A phenylalanine stands on a loop near the start of the target chain, the only aromatic residue in a site that also takes in a short strand and a stretch of helix. The target was a methyltransferase domain-containing protein from Chloroflexota, possibly just one domain of it, and the binder was an 81-residue miniprotein. Nothing here was measured in a laboratory: all structures and effects on binding were predicted by computation.

Target sequence: MPEAFPSSRVIRIGEDDGRAVLLVDGVVQSISPEDGLAYGGYWAAMLPDEPPRQALILGLGGGTLARLLQARWGALRIVGVDDDDGLLEIARGAGWLPSLGLEVVVGDAFVYVESCRERFDYIAVDLFRGERMPGRVLGKPFLRRLRALVEPHGRVVINLFRDRRQVDRINRIAAFFDIRDQVLVGGNVIVHARRRG

Starting binder: YNFEITIGPPSDESASREELVRLLATFDPEDRQILIDFLQRRAQTSKEPQQYTIRNEVTGETVPAVLPPQPGVDLFPDLNR

Here is the predicted structure of the unmutated complex.
């Protein structure tokens, strides 16, 4: 968190291709719950292939991934971390955050993983700030903590930019996890990885 | 949903409470409730004054409001919730 007075940001609920979307500085952060599982964008590609017992979402946003998890497998325990408390309050007030099973943690995801003492069988990382992804997402300290937080044989799913540095980014993840799949969705690559043992 | 919220540092531009209430009354009930709940929560949890500029996307009307921390205060008792 910067120690200087925060810069302004614009939060709006708008429309994209006939769907209600939650935007921060013109960038879509969530899609309305009225669309169900039929359209989930890259969030649908982040879903695990089997029900998790305890999920962690780093970068909760307006709650789209949390809603998709619960739409598919019912009320399960989800911990959602996001540092934008204004965004979270608007999403909650609009009814976009699941009311059951979701624990919302307002805070820095990189700080959260250092202090967290729980383990999860599914961890999703969706830490974009507008059109930028923090480089720390691929840093050894962060990836090491993800490995410690995920259960043996659990899944880690990471949303990355799709660009010419993609091979390097995948290799950094592969140093800590078994890469199981890479799903290309628009300008993103969704990396599914698994903890060994 | 027909609103835009800008959150930023306080400035010397601030509308009166009456102007803010009048703006909030121009919204559909669903949008109004989202905005009221948001402002109420921010006033209860913020540690410093912040400026909230709220725009009605239908009318184009914009009201800047600086809200200091006000825990335990019902900011908008006159509005239907």
């Amino acid at each position: 968190m910067p120690e200087a007075f925060p810069s302004s940001r614009v939060i709006r609920i708008g429309e994209d291709d006939g769907r209600a979307v939650l935007l921060v500085d013109g960038v879509v952060q969530s899609i309305s719950p009225e669309d169900g599982l039929a359209y989930g964008g890259y969030w649908a590609a982040m879903l695990p292939d089997e029900p998790p017992r305890q999920a962690l979402i780093l970068g909760l946003g307006g709650g789209t991934l949390a809603r998709l998890l619960q739409a598919r497998w019912g009320a399960l325990r989800i911990v959602g971390v996001d540092d934008d408390d204004g965004l979270l309050e608007i999403a909650r007030g609009a009814g976009w955050l699941p009311s059951l099973g979701l624990e919302v943690v307002v805070g820095d995801a990189f700080v959260y993983v250092e202090s967290c003492r729980e383990r999860f069988d599914y961890i999703a990382v969706d830490l974009f700030r507008g059109e930028r992804m923090p480089g720390r997402v691929l840093g050894k300290p962060f990836l090491r903590r993800l490995r410690a937080l995920v259960e043996p044989h659990g899944r880690v799913v990471i949303n990355l930019f799709r660009d010419r540095r993609q091979v390097d980014r995948i290799n950094r993840i592969a140093a800590f996890f078994d890469i199981r799949d890479q799903v290309l969705v628009g300008g993103n690559v969704i990396v599914h990885a698994r903890r060994r043992g | 949903y027909n609103f835009e919220i800008t959150i930023g540092p306080p400035s010397d531009e601030s509308a009166s409470r009456e102007e803010l209430v009048r703006l909030l009354a121009t919204f559909d009930p669903e949008d109004r409730q989202i905005l009221i709940d948001f402002l109420q929560r921010r006033a209860q949890t913020s540690k410093e004054p912040q400026q909230y500029t709220i725009r009605n996307e239908v009318t184009g009307e914009t009201v800047p409001a600086v809200l200091p921390p006000q825990p335990g205060v019902d900011l908008f008792p006159d509005l239907n919730r």

The starting design had no reliably predicted position on the target. Each candidate carried one replacement and was compared with the incumbent, the best design up to that point.

The first candidate put leucine in place of Ile5, on the binder's first strand, and was less likely to bind, by the model. Neither version settled convincingly on the target, so there were no trustworthy contacts to explain the difference. The starting design stayed.

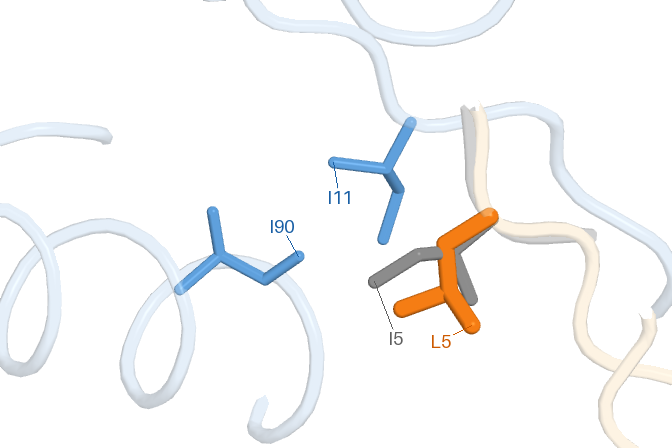
Leucine in place of binder Ile5 near target Ile11 and Ile90, with the old side chain in gray, the new one in orange and target residues in blue. Dashes in these pictures mark polar contacts in a single prediction; some don't hold up in repeat predictions, and the text doesn't count them.

Phenylalanine in place of Ile34, on the binder's second helix, was expected to help. The complex now took a definite shape, with the ring resting against Ile90, Gly93 and Ala94 of the target. Glycine and alanine leave a helix surface low and open, and a broad aromatic side chain probably covered it better than isoleucine could. This candidate became the incumbent.

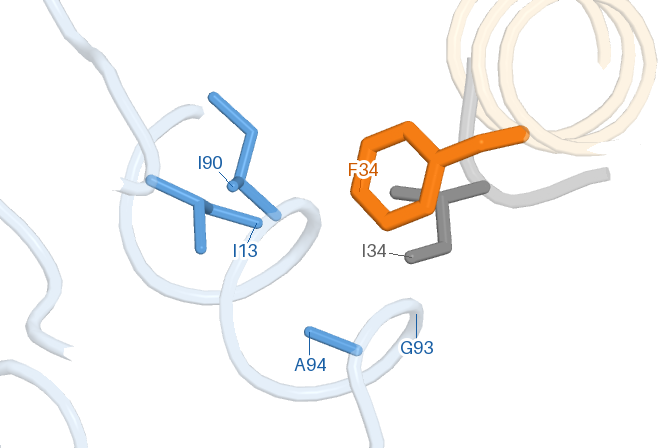
Phenylalanine in place of binder Ile34, with target Ile13, Ile90, Gly93 and Ala94.

Leucine in place of Ile5, tried again with Phe34 present, left predicted binding about where it was. Both side chains touched the target's Ile90, and both residues made a backbone hydrogen bond to its Ile11, as paired strands do. Binder Ile7 also gained a backbone hydrogen bond to target Arg9, but with no overall advantage the incumbent kept Ile5.

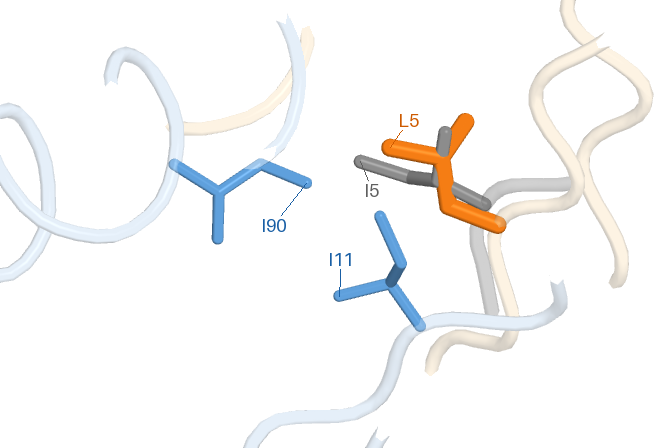
Leucine in place of binder Ile5, beside target Ile11 and Ile90.

With glutamate in place of Arg41, on the second helix, the design was far less likely to bind, by the model. The arginine had lain against the target's Glu89 and Arg92, forming a salt bridge with the former despite the like charge of the latter. Reversing its charge presumably set it against Glu89, and the binder no longer had a dependable placement.

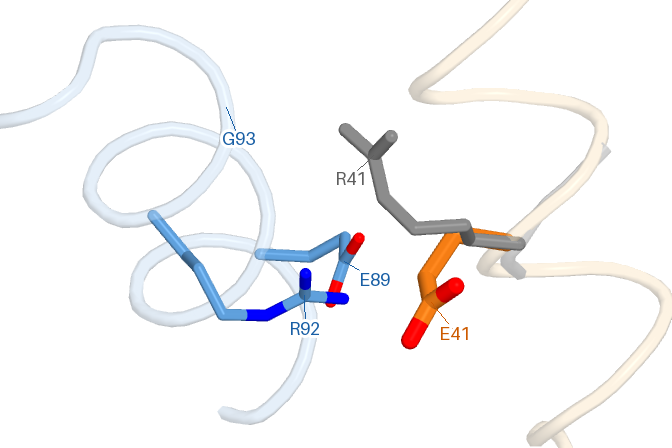
Glutamate in place of binder Arg41, overlaid on the earlier design's pose, with target Glu89, Arg92 and Gly93.

Methionine in place of Arg41 was also expected to hurt badly, and it too left the complex unresolved. Methionine is long and flexible but neutral, so repulsion could not account for both results. The shared loss of a positive charge near the target's Glu89 seemed the better explanation, and Arg41 stayed.

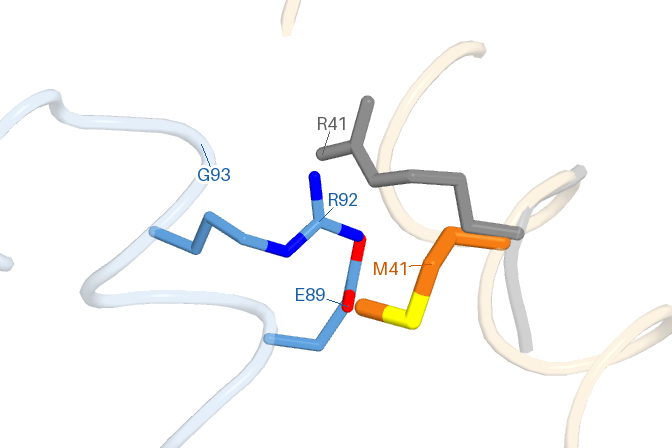
Methionine in place of binder Arg41, superimposed on the earlier design's pose, with target Glu89, Arg92 and Gly93.

One position along, glutamate in place of Arg42 made binding much less likely in the model. Arg42 had reached across the target's Asp85, Gly86 and Glu89, with a salt bridge to Asp85. Another carboxylate beside those acidic residues was plausibly repelled, and no clear binding arrangement survived.

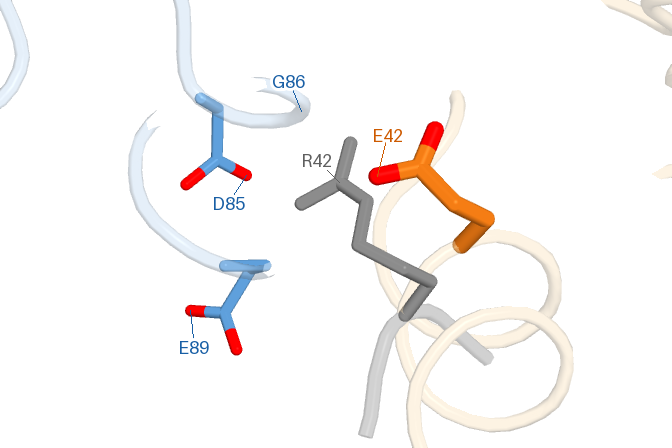
Glutamate in place of binder Arg42, with target Asp85, Gly86 and Glu89.

The next candidate had leucine in place of Phe38, in the same helix, a change expected to hurt severely. The ring had pressed against the target's Glu89 and Ile90, and without it the binder's position became uncertain. Since leucine is also hydrophobic, the size or flat shape of phenylalanine appeared to be what mattered.

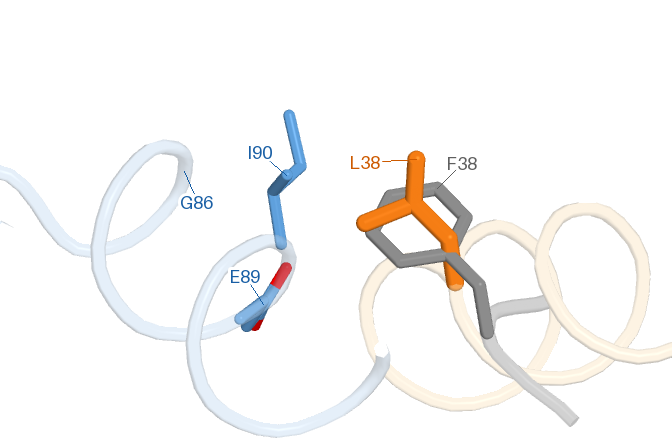
Leucine in place of binder Phe38, with target Gly86, Glu89 and Ile90.

Back on the first strand, tryptophan in place of Glu4 lowered the modelled likelihood of binding. Glutamate had lain alongside the target's Val10 and Arg12, whereas the candidate could not be placed with confidence. The large ring offered more surface but gave up a negative charge near an arginine, which may have been a poor trade.

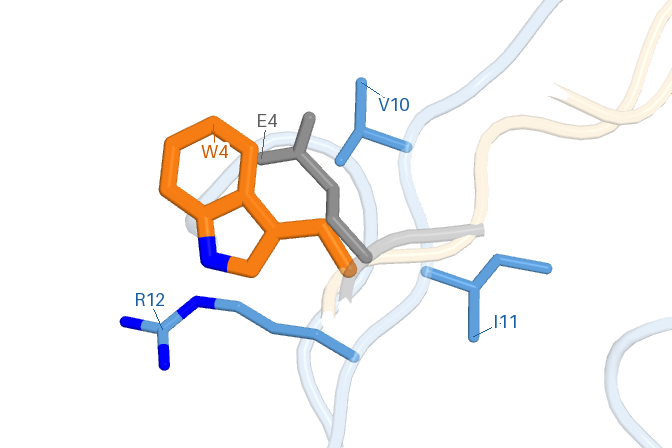
Tryptophan in place of binder Glu4, with target Val10, Ile11 and Arg12.

Glutamate in place of Pro9, in the loop after that strand, was expected neither to help nor to hurt appreciably. Proline had nestled against the target's Ser7 and Ser8, while glutamate only grazed Ser8, and binder Arg42 lost touch with target Gly86. Those contacts seemed to contribute little, and the incumbent was retained.

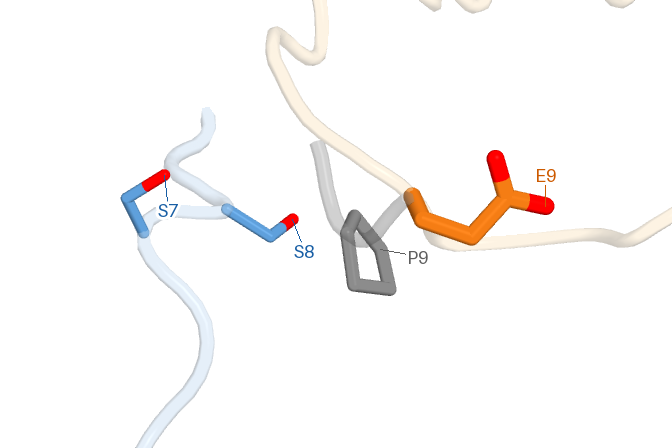
Glutamate in place of binder Pro9, near target Ser7 and Ser8.

A candidate with asparagine in place of Phe34 was far less likely to bind, by the model. The ring's contacts with target Ile90, Gly93 and Ala94 gave way to an ill-defined complex. Asparagine is small and polar, and together with the earlier isoleucine it suggested that this patch called for a broad nonpolar cover.

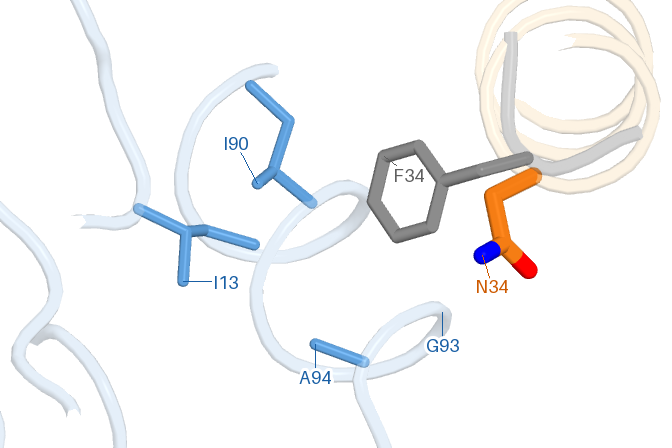
Asparagine in place of binder Phe34, laid onto the earlier design's pose, with target Ile13, Ile90, Gly93 and Ala94.

Valine in place of Ile7, on the first strand, was expected to hurt. Isoleucine had made a backbone hydrogen bond to the target's Arg9 and leaned on Arg9, Ile11 and Gly86. The valine version, one carbon shorter, found no convincing position. In this arrangement the extra reach may have been needed, and Ile7 remained.

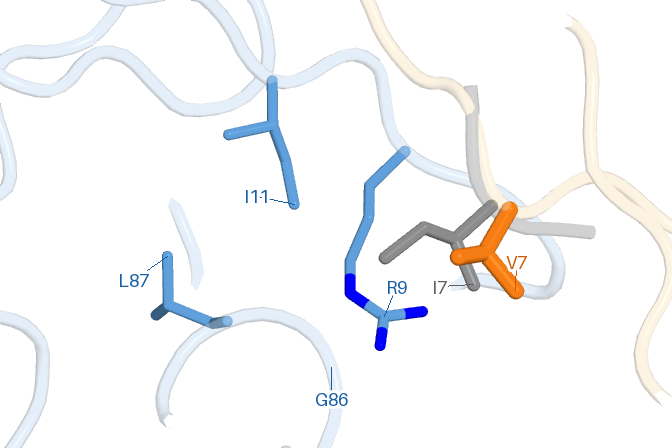
Valine in place of binder Ile7, overlaid on the earlier design's pose, with target Arg9, Ile11, Gly86 and Leu87.

Lysine in place of Arg41 left the design about as likely to bind as the incumbent, by the model. It still lay against the target's Glu89, though without the salt bridge or the contact with Arg92, and binder Ile7 gained a backbone hydrogen bond to target Arg9. Set beside glutamate and methionine, lysine suggested that a positive charge counted for more than arginine's exact geometry. The replacement was not adopted.

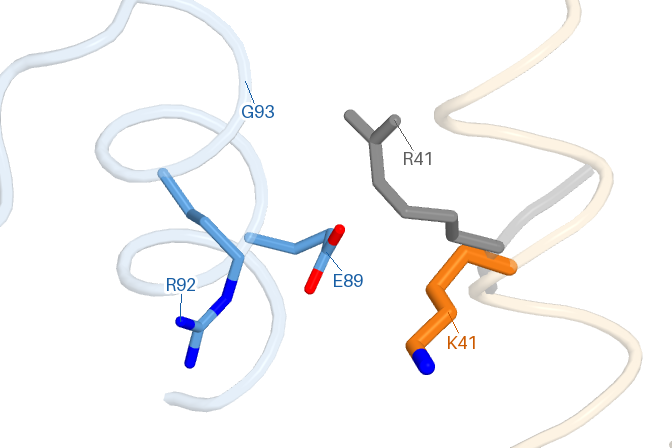
Lysine in place of binder Arg41, with target Glu89, Arg92 and Gly93.

Putting valine in place of Glu4 made binding less likely in the model. Glutamate's contacts with target Val10 and Arg12 were lost along with any reliable placement, although valine generally suits strands. With a small and a large hydrophobic residue both faring worse, charge or polarity looked more relevant here than size.

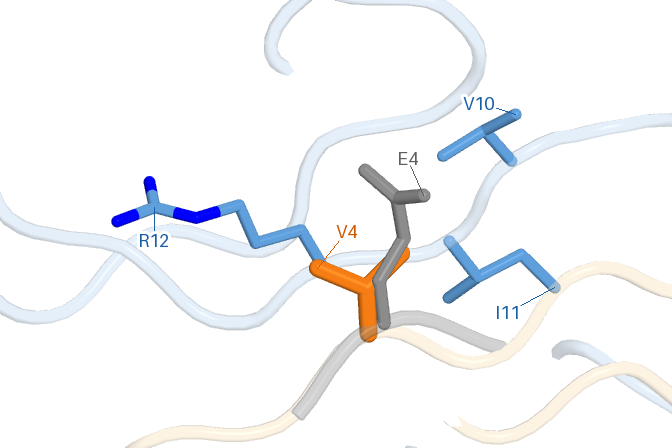
Valine in place of binder Glu4, with target Val10, Ile11 and Arg12.

Asparagine in place of Ile5 was expected to hurt a great deal. Isoleucine had paired its backbone with the target's Ile11 and rested its side chain on Ile90, but the candidate had no settled position. Leucine had been tolerated in this same incumbent, so the likely trouble was a polar side chain, less inclined to form strands, facing a hydrophobic surface.

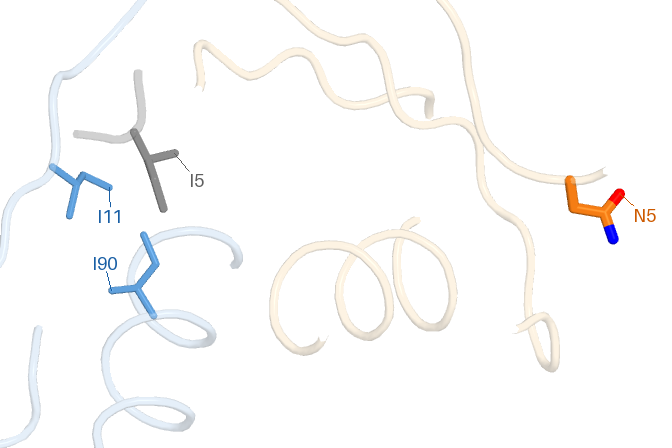
Asparagine in place of binder Ile5, superimposed on the earlier design's pose, with target Ile11 and Ile90.

With methionine in place of Arg42, the binder was far more likely to bind, by the model. The salt bridge to target Asp85 and the contact with Gly86 disappeared, and methionine lay against Phe5, Glu89 and Gly93. The first strand's contacts shifted too. Binder Phe3 met target Ile13, Ile5 traded Ile90 for Ile11, Ile7 traded packing against Arg9 for Phe5, and Thr6 left Val10. A flexible nonpolar side chain apparently allowed a better hydrophobic fit, which suggested that glutamate had suffered here from its own charge more than from the missing salt bridge. This became the incumbent.

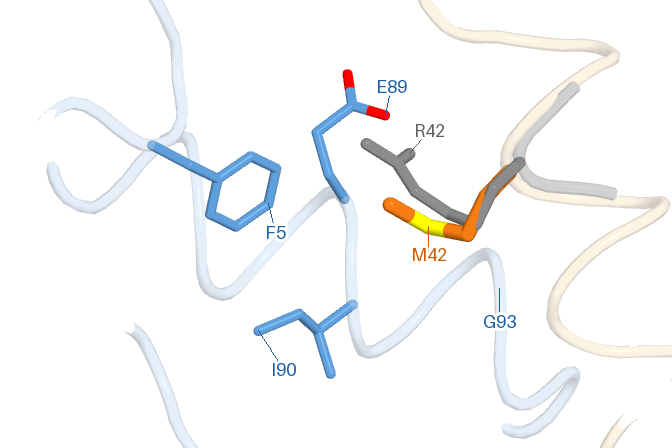
Methionine in place of binder Arg42, with the old binder laid onto the new pose beside target Phe5, Glu89, Ile90 and Gly93.

Valine in place of Ile7, now alongside Met42, was expected to help. Like isoleucine, it touched the target's Phe5, Ile11 and Ile90 and hydrogen-bonded through its backbone to Arg9. Binder Pro9 gained target Pro6 and lost Ser8, while Arg41 gave up a hydrogen bond to the Ala94 backbone and a contact with Gly95. These changes did not clearly explain the gain, though the rearranged surroundings may have suited a smaller side chain. A replacement rejected earlier was thus carried into the new incumbent.

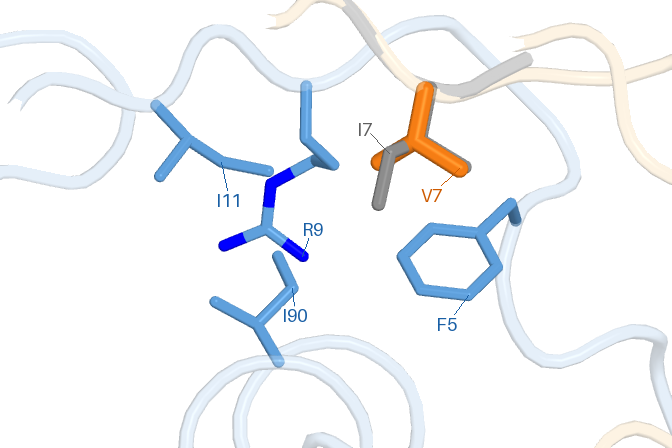
Valine in place of binder Ile7, with target Phe5, Arg9, Ile11 and Ile90.

Leucine in place of Gln50, on the binder's second strand, made little difference to predicted binding. Either side chain touched the target's Phe5. Binder Arg41 regained target Gly95 and Thr45 reached Arg92, while Val7 lost Ile90. The more hydrophobic residue brought no evident benefit, so Gln50 stayed.

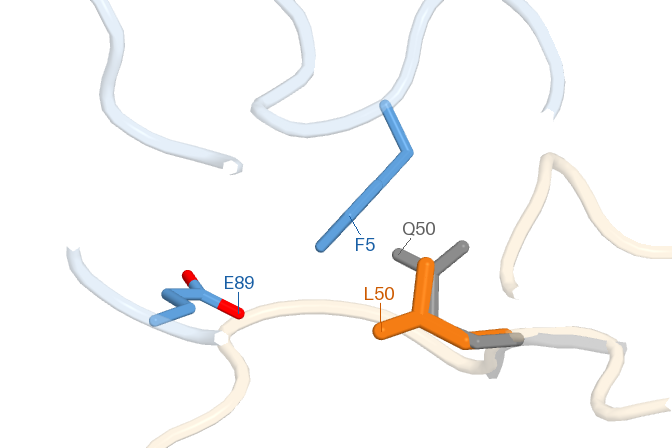
Leucine in place of binder Gln50, with target Phe5 and Glu89.

The best design overall carried Phe34, Met42 and Val7. By the model it was far more likely to bind than the starting design, and its interface was predicted with confidence.

Final binder: YNFEITVGPPSDESASREELVRLLATFDPEDRQFLIDFLQRMAQTSKEPQQYTIRNEVTGETVPAVLPPQPGVDLFPDLNR

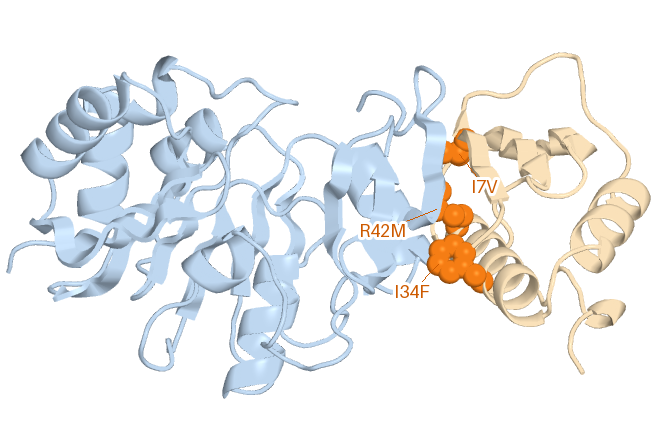
The whole final complex, with the target in pale blue, the binder in pale orange and the side chains that differ from the start as orange spheres.

For this target, the predictions favored a paired strand with a largely nonpolar helix face beside it. On the strand, binder positions 5 and 7 made backbone hydrogen bonds to target Ile11 and Arg9 and suited aliphatic side chains, with the best size at 7 depending on its surroundings. Position 4 did best as glutamate, which in the final design joined binder Glu57 in forming salt bridges with target Arg12. On the helix, the predictions favored phenylalanine at 34 and 38, together covering target Ile11, Ile13, Ile90, Gly93 and Ala94, and methionine at 42, reaching Phe5. They also favored a positive residue at 41, though that was tested only before Met42 arrived, and the final arginine hydrogen-bonded to the backbone of target Gly93.

Positions 9 and 50 each tolerated the replacement tried. What the predictions argued against was an acidic side chain at 41 or 42, loss of the charge at 4 or 41, a small polar residue at 5 or 34, and trading either phenylalanine for a smaller aliphatic side chain.